# Substitutions in a minibinder against an Aspergillus CENP-V/GFA domain-containing protein

The target was a CENP-V/GFA domain-containing protein from Aspergillus.

Target sequence: MSTKTLNGSCLCGKITYAVDLPASEPNPKVVVCHCISCKKYTGSAFSSNIMLSPSMLRYTSSTKPSIFTDTSADSGNPLARALCSECGSHFTSSPKDAPWTALKWGTLDDESRAQCSELGGEIYCKRRDGWVDSLAGEREGFLKAEGMS

Starting minibinder: GPIRIKTKEDLKREMDKLNKRLAEVQAAFAEASSGGSKGSKKLAAALETEIYAIKQELLIYMAIEYPP

This is the structural model for those sequences.
């Protein structure tokens, strides 16, 4: 199977990664999450994520991310948050033993980020701040989830 | 309109639909892949794309249970 690669890095450039995807398939869609943890670790109203199988992501730098184990999530499940300890960029959130990792869309390099421009869903909408309009709106087929408490 | 998830039952229902559809498409893909005709090859490629799309959607639904 032919593959294509998306590339990304932290703000300081010390840590780099590649995402290997099937060349013949669409790129992953963006999922936004309004949960409280997302606001805190991003410093933003929501996190923007590309959902991957863990085998799709490989770090290409000699330096690997630091891991923060976050036990504060609304779900109550611990999450491993991978980040650059030098500049603070967050790369991924991964539950223990889960079949997925959530890559932070904003760490993709510009060319790669431009290739992932389709919104796929909006989750934890019950925590959407009042100044933020729904990104998915009423678009057909978009996922809108209120959250699991 | 959007696909709305408010409860664990909503999540399970939508994921069960996708898993059932995935199993159906995977079976059809296996059958089409054993054929040698041009029609079978075209069908297999379309089914492979659908399998990938369903798997990608399932990853998104899993994030609802474990918000990133």
């Amino acid at each position: 199977m032919s593959t294509k690669t998306l590339n990304g890095s932290c703000l300081c450039g010390k840590i780099t990664y590649a995402v290997d995807l099937p060349a013949s398939e669409p790129n992953p869609k963006v999922v936004v999450c309004h949960c409280i943890s997302c606001k805190k670790y991003t410093g933003s109203a929501f996190s923007s994520n590309i959902m991957l199988s863990p085998s799709m992501l490989r770090y290409t730098s000699s330096t690997k991310p630091s891991i923060f184990t976050d036990t504060s999530a609304d779900s109550g499940n611990p999450l491993a948050r991978a980040l650059c300890s030098e500049c603070g960029s967050h790369f991924t959130s991964s539950p223990k033993d889960a079949p997925w990792t959530a890559l932070k869309w904003g760490t993709l390099d510009d060319e790669s980020r431009a290739q992932c421009s389709e919104l796929g869903g909006e989750i934890y909408c019950k925590r959407r701040d009042g100044w933020v309009d729904s990104l998915a709106g009423e678009r057909e087929g978009f996922l809108k989830a209120e959250g699991m408490s | 309109g959007p696909i709305r998830i408010k409860t664990k039952e909503d999540l399970k229902r939508e994921m069960d639909k996708l898993n059932k559809r995935l199993a159906e498409v995977q079976a059809a893909f296996a059958e089409a892949s054993s054929g040698g005709s041009k029609g079978s090859k075209k069908l297999a490629a379309a089914l492979e794309t659908e399998i990938y799309a369903i798997k990608q959607e399932l990853l998104i639904y899993m994030a609802i249970e474990y918000p990133p």

All complexes were modelled, and all binding outcomes were predicted from them rather than measured.

## Round 1: Leu59→Asn, Tyr61→Arg, Ala63→Val

Against the starting design, this variant's predicted binding was judged far worse. In the binder's second helix, Leu59 had rested against target Met51 and Leu52, Tyr61 against target Leu143, and Ala63 against target Met51. Polar replacements probably suited these greasy surfaces poorly, but the variant could not be placed reliably and was dropped.

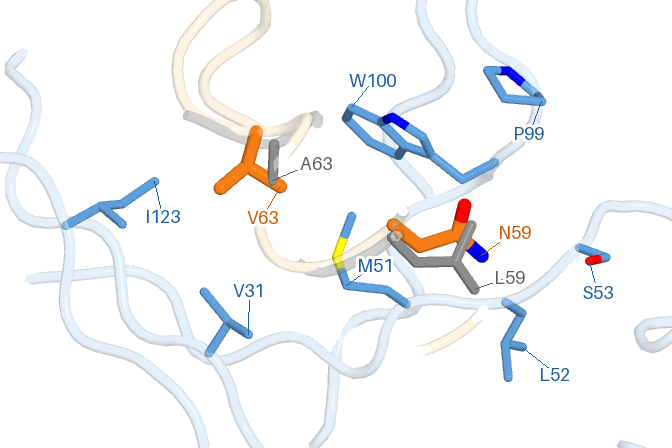
Leu59→Asn and Ala63→Val near target Met51, Leu52 and Trp100, with old side chains gray, new ones orange and target residues blue. Throughout, dashed lines are the polar contacts of just the one model drawn; the text follows the consensus of the predictions, so the two can differ.

## Round 2: Gly1→Ser, Tyr61→Phe, Ile64→Arg

In this variant, the binder's predicted hold was weaker. Binder Ile64 had sat among target Ile123, Leu143, Ala145 and Met148, a nonpolar patch unlikely to welcome arginine's charge. With the new complex uncertain, that explanation remained tentative. The starting design stayed.

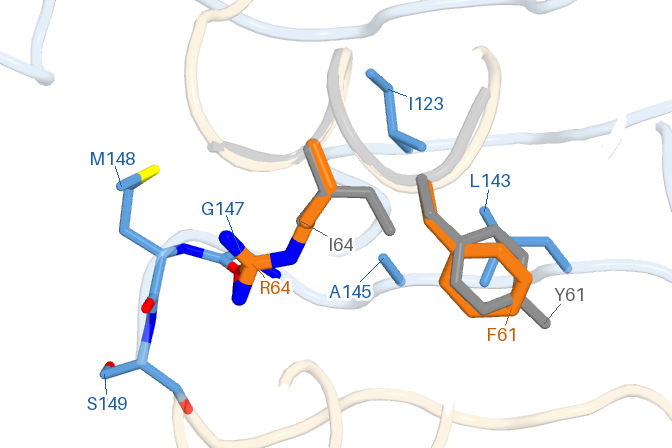
Ile64→Arg and Tyr61→Phe near target Ile123, Leu143, Ala145 and Met148.

## Round 3: Ile3→Val, Glu65→Lys

These substitutions were expected to leave binding about as it was, and were not kept. Binder Val3 preserved the backbone hydrogen bonds to target Phe142 and Lys144, as befits another strand-friendly residue. Binder position 65 only grazed the target, perhaps explaining why reversing its charge was tolerated.

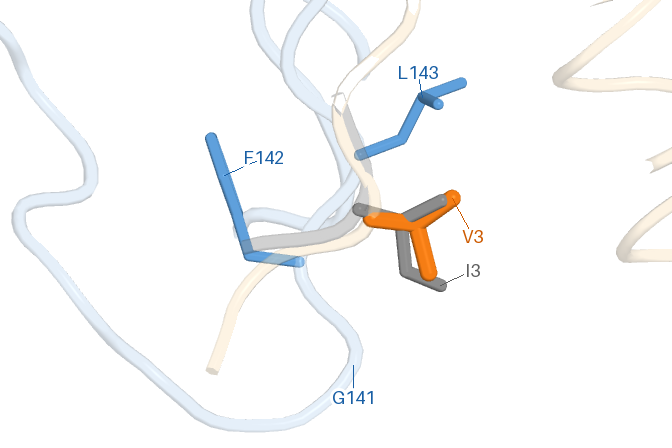
Ile3→Val beside target Gly141, Phe142 and Leu143.

## Round 4: Leu59→Met, Pro68→Leu

Compared with the starting design, predicted binding was judged better. The binder's terminal Leu68 retained proline's contacts, reached target Trp100 and Ile123, and added a backbone hydrogen bond to target Lys104. Binder Met59 also reached Trp100. Longer nonpolar side chains plausibly covered this surface more fully, and both were carried forward.

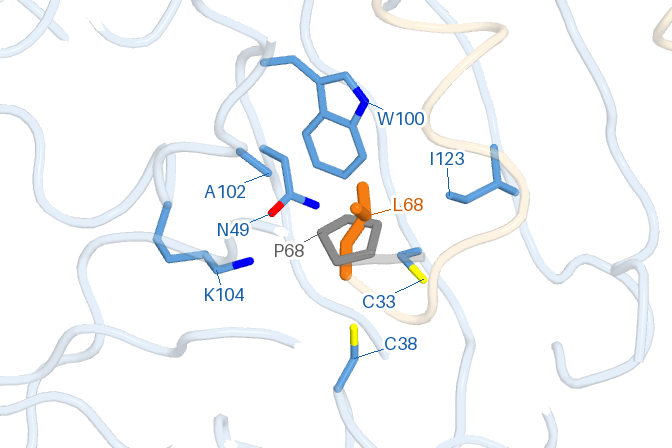
Pro68→Leu among target Cys33, Trp100, Lys104 and Ile123.

## Round 5: Ile3→Ser, Arg4→Tyr, Ala63→Phe

Here the modelled hold was weaker than in the best design so far. Binder Phe63 touched more target surface than alanine had, but Arg4's salt bridge to target Glu138 disappeared, as did backbone bonds to target Glu140, Gly141 and Phe142. A loosened strand may have outweighed any gain, and the variant was discarded.

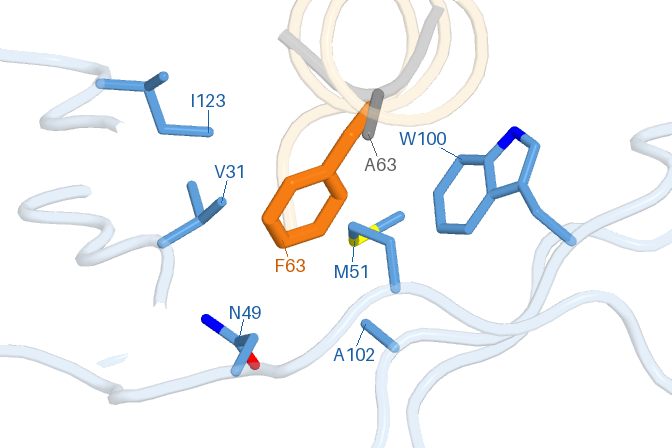
Ala63→Phe among target Val31, Met51, Trp100 and Ile123.

## Round 6: Pro2→Gln, Ile64→Met, Pro67→Tyr

This combination was expected to weaken binding and was dropped. Binder Met64 kept isoleucine's neighbours, but Tyr67 lost proline's contacts with target Cys35 and Ala73 and its backbone bond to target Arg81, suggesting that the ring fitted poorly. Binder Gln2 also left target Glu138 and Lys144, bonding to Gly137 instead.

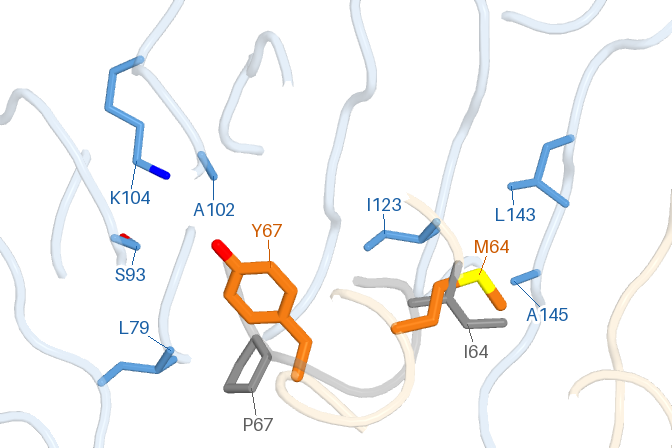
Pro67→Tyr and Ile64→Met near target Leu79, Ile123 and Ala145.

## Round 7: Ile5→Glu, Lys8→Leu, Met59→Tyr

Against the best design so far, predicted binding was judged equivalent, so nothing was adopted. Binder Tyr59 kept methionine's contacts and hydrogen-bonded to target Ser53 and the Pro99 backbone. Meanwhile, binder Glu5 lost its backbone pairing and brought negative charge near target Glu146. Gains and losses may have cancelled.

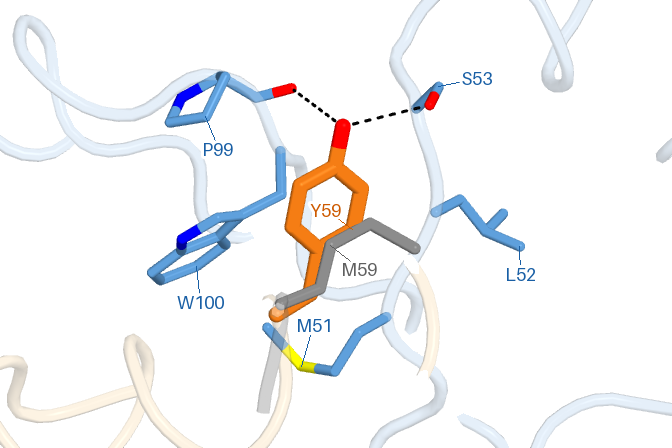
Met59→Tyr beside target Met51, Ser53, Pro99 and Trp100.

## Round 8: Ile5→Val, Tyr66→Gln

With this pair, the computed hold was weaker, and neither was kept. Both residues retained their target partners, so their own contacts did not explain the decline. Elsewhere, binder Ala63 left target Met51, and binder Pro67 lost its backbone bond to target Arg81.

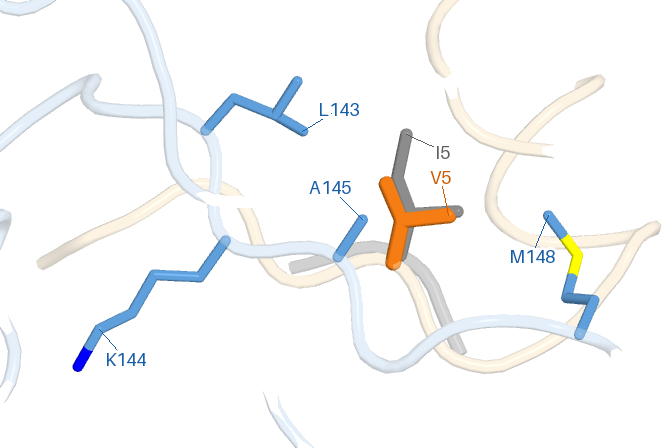
Ile5→Val beside target Leu143, Lys144 and Ala145.

## Round 9: Glu57→Asp, Pro67→Gly

These substitutions were expected to improve binding, and both were carried forward. Binder position 57 made no lasting contact in either form, and Gly67 only brushed the target. However, the backbones of binder Glu65 and Tyr66 gained hydrogen bonds to target Asn77 and Ser75, respectively. Glycine's flexibility may have let its neighbours settle where rigid proline had not.

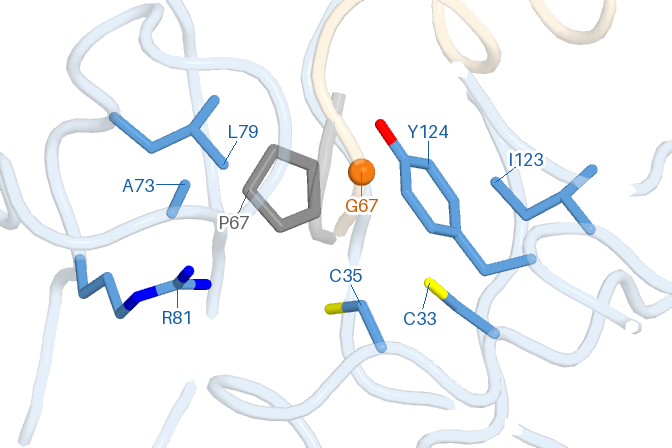
Pro67→Gly near target Cys35, Ala73, Leu79 and Arg81.

## Round 10: Tyr52→Phe, Tyr66→Leu

Set beside the best design so far, this variant's predicted binding was judged similar, and it was not adopted. Binder Phe52 still lay against target Pro22 and Glu25, while binder Leu66 kept target Pro95, Trp100 and the backbone bond to Ser75. Neither tyrosine's hydroxyl appeared essential.

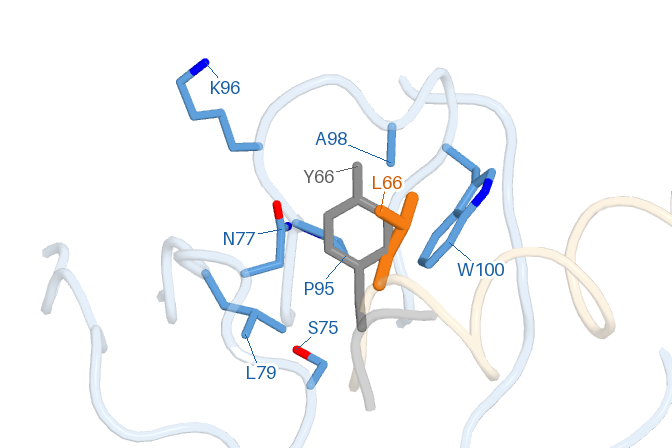
Tyr66→Leu near target Ser75, Pro95 and Trp100.

## Round 11: Arg4→His, Ser40→Ala, Tyr52→His

In this variant, the predicted hold was stronger, and all three substitutions were kept. Binder His52 hydrogen-bonded to target Ser24 and Glu25, and binder Thr49 and Gln56 formed new bonds to the same loop. A compact polar ring plausibly suited that polar surface. Credit remained uncertain, since binder His4 also traded the salt bridge with target Glu138 for less charge repulsion at Lys144. Binder Ala40 had no persistent target contact.

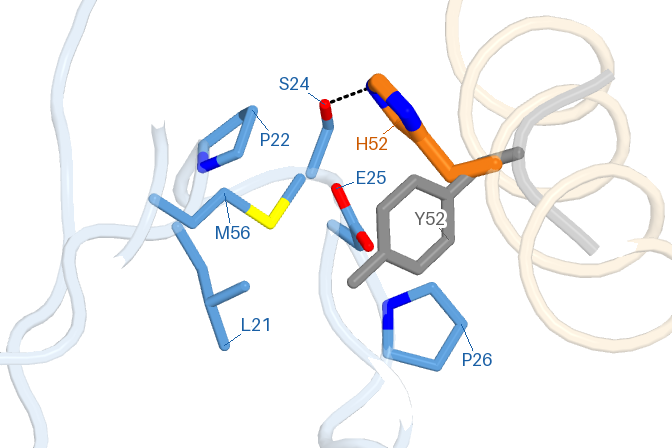
Tyr52→His beside target Pro22, Ser24 and Glu25.

## Round 12: Ile5→Thr, Ala53→Ser, Leu68→Ala

This set was expected to weaken binding greatly and was discarded. Binder Ala68 kept its backbone hydrogen bonds but no longer reached target Asn49, Met51, Trp100, Ala102 or Ile123. Binder Thr5 lost target Ala145, while Ser53 remained peripheral. An underfilled pocket seemed the likeliest cause.

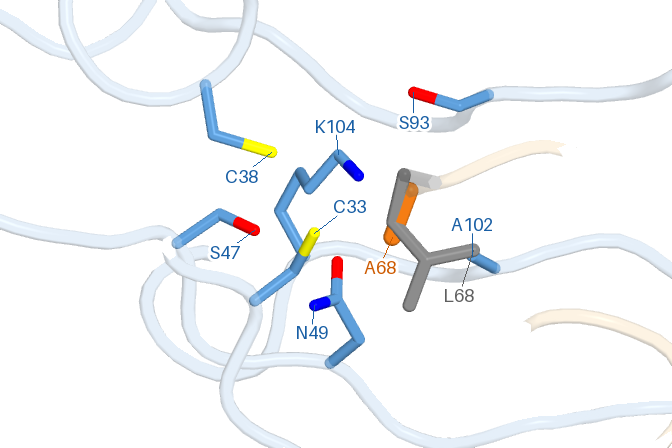
Leu68→Ala among target Cys33, Asn49, Ala102 and Lys104.

## Round 13: Met59→Leu, Leu68→Pro

Compared with the best design so far, this reversal of round 4 was predicted to bind worse. Binder Leu59 matched methionine's contacts, whereas Pro68 lost target Cys33, Asn49 and Met51. That pointed to position 68 without isolating it. Met59 and Leu68 stayed.

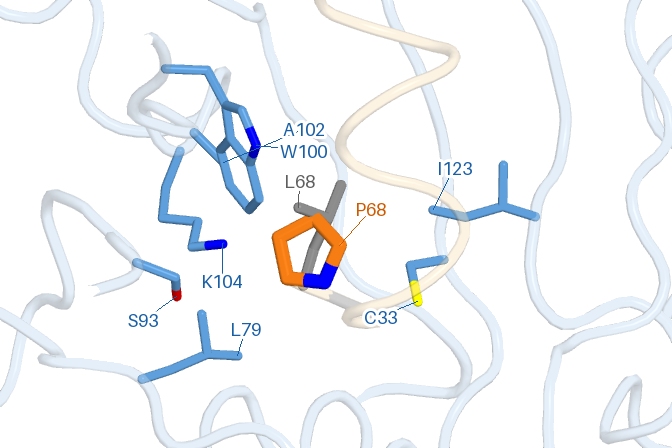
Leu68→Pro among target Cys33, Trp100, Ala102 and Ile123.

## Round 14: His52→Leu, Met62→Glu

With these substitutions, the modelled hold was essentially unchanged, and neither was adopted. The binder's new leucine still touched target Ser24 and Glu25 without hydrogen-bonding, which cautioned against crediting round 11 to histidine's bonds alone. Binder Glu62 only skimmed target Pro99 and Trp100, suggesting that methionine's contacts there were dispensable.

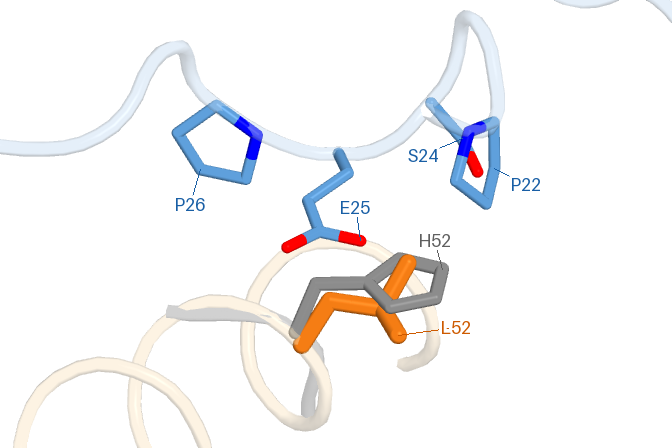
His52→Leu beside target Pro22, Ser24 and Glu25.

## Round 15: Glu48→Asp, Gly67→Ala

This pair was expected to weaken binding and was dropped. Binder Asp48 bonded to target Ser24, but binder His52 stopped doing so. Binder Ala67 met target Cys35 and Tyr124, while binder Leu68 lost target Met51. Even an added methyl may have shifted the tail unfavourably.

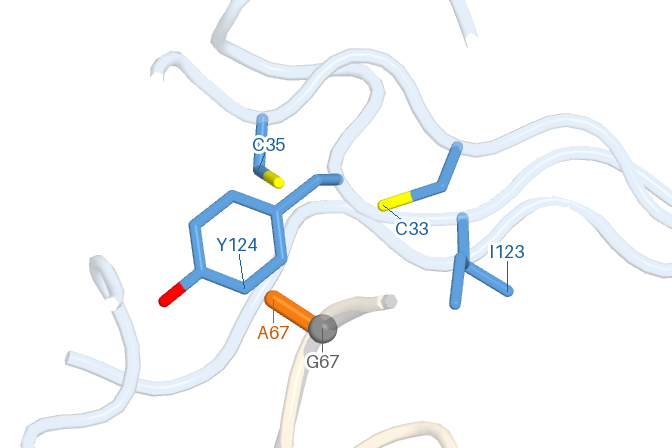
Gly67→Ala near target Cys33, Cys35, Ile123 and Tyr124.

## Round 16: Lys8→Phe, Asp57→Asn, Met59→His

Against the best design so far, predicted binding was judged worse, and nothing was kept. Binder Asp57 had by now formed a salt bridge with target Lys29, which neutral asparagine lost. Binder His59 left the nonpolar target residues Met51 and Leu52. Either loss could have outweighed binder Phe8's closer contact with target Met148.

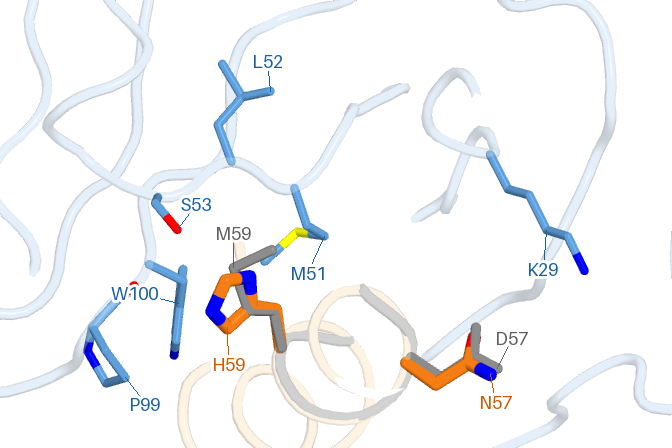
Met59→His and Asp57→Asn near target Lys29, Met51, Leu52 and Trp100.

## Round 17: Ile60→Val, Glu65→Leu

In this variant, the computed hold was weaker, so it was set aside. Local contacts offered little explanation: binder Val60 still touched target Val31 and Met51, and binder Leu65 even gained target Met148. Farther away, binder Glu48 and Thr49 lost target Ser24, with Glu48 now near the target's like-charged Glu25.

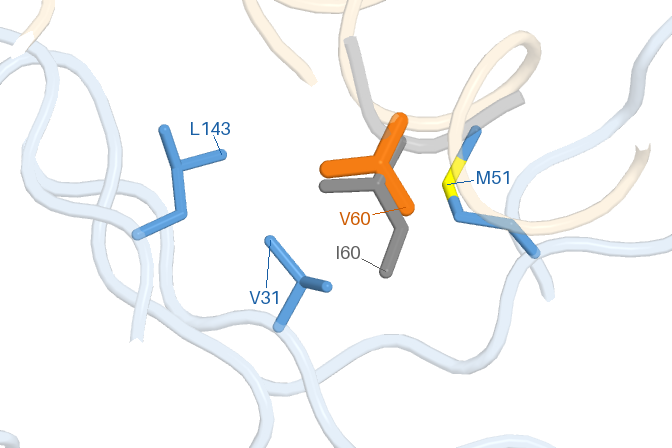
Ile60→Val beside target Val31, Met51 and Leu143.

## The resulting design

The best design overall came from round 11 and was predicted to bind far better than the start, with a confidently modelled interface. It carried Arg4→His, Ser40→Ala, Tyr52→His, Glu57→Asp, Leu59→Met, Pro67→Gly and Pro68→Leu.

Final sequence: GPIHIKTKEDLKREMDKLNKRLAEVQAAFAEASSGGSKGAKKLAAALETEIHAIKQDLMIYMAIEYGL

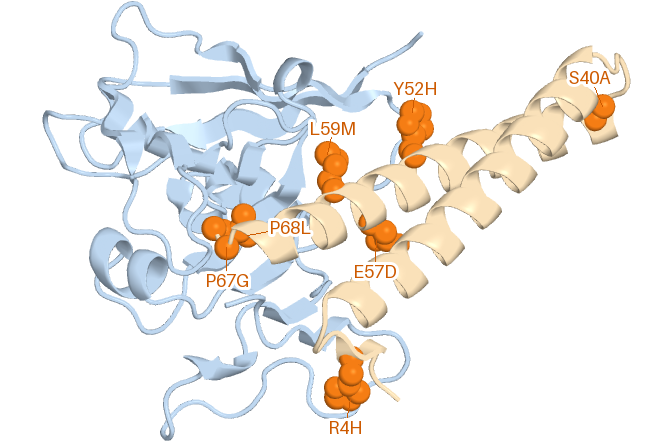
The whole final complex, with the target pale blue, the binder pale orange and side chains differing from the start as orange spheres.

## What this target wants from a binder

Because substitutions always came in groups, preferences at single positions remained inferences. The predictions most clearly favored a tail with flexible glycine at 67 and leucine at 68. That leucine filled the pocket around target Cys33, Met51, Trp100 and Ile123, while its backbone bonded to target Tyr41, Arg81, Ser93 and Lys104.

Along the binder's second helix, they favored a largely hydrophobic face: methionine or possibly tyrosine at 59, isoleucine at 60 and 64, small alanine at 63, and tyrosine or leucine at 66. An acid at 57 complemented target Lys29, whereas binder positions 52 and 62 seemed tolerant. At the other end, they favored a strand pairing with target Phe142, Lys144 and Glu146, with isoleucine or valine at binder position 3 and isoleucine at 5.

The predictions argued against shrinking binder position 68, enlarging 67, placing asparagine or histidine at 59, or putting charge into the nonpolar patch around 64.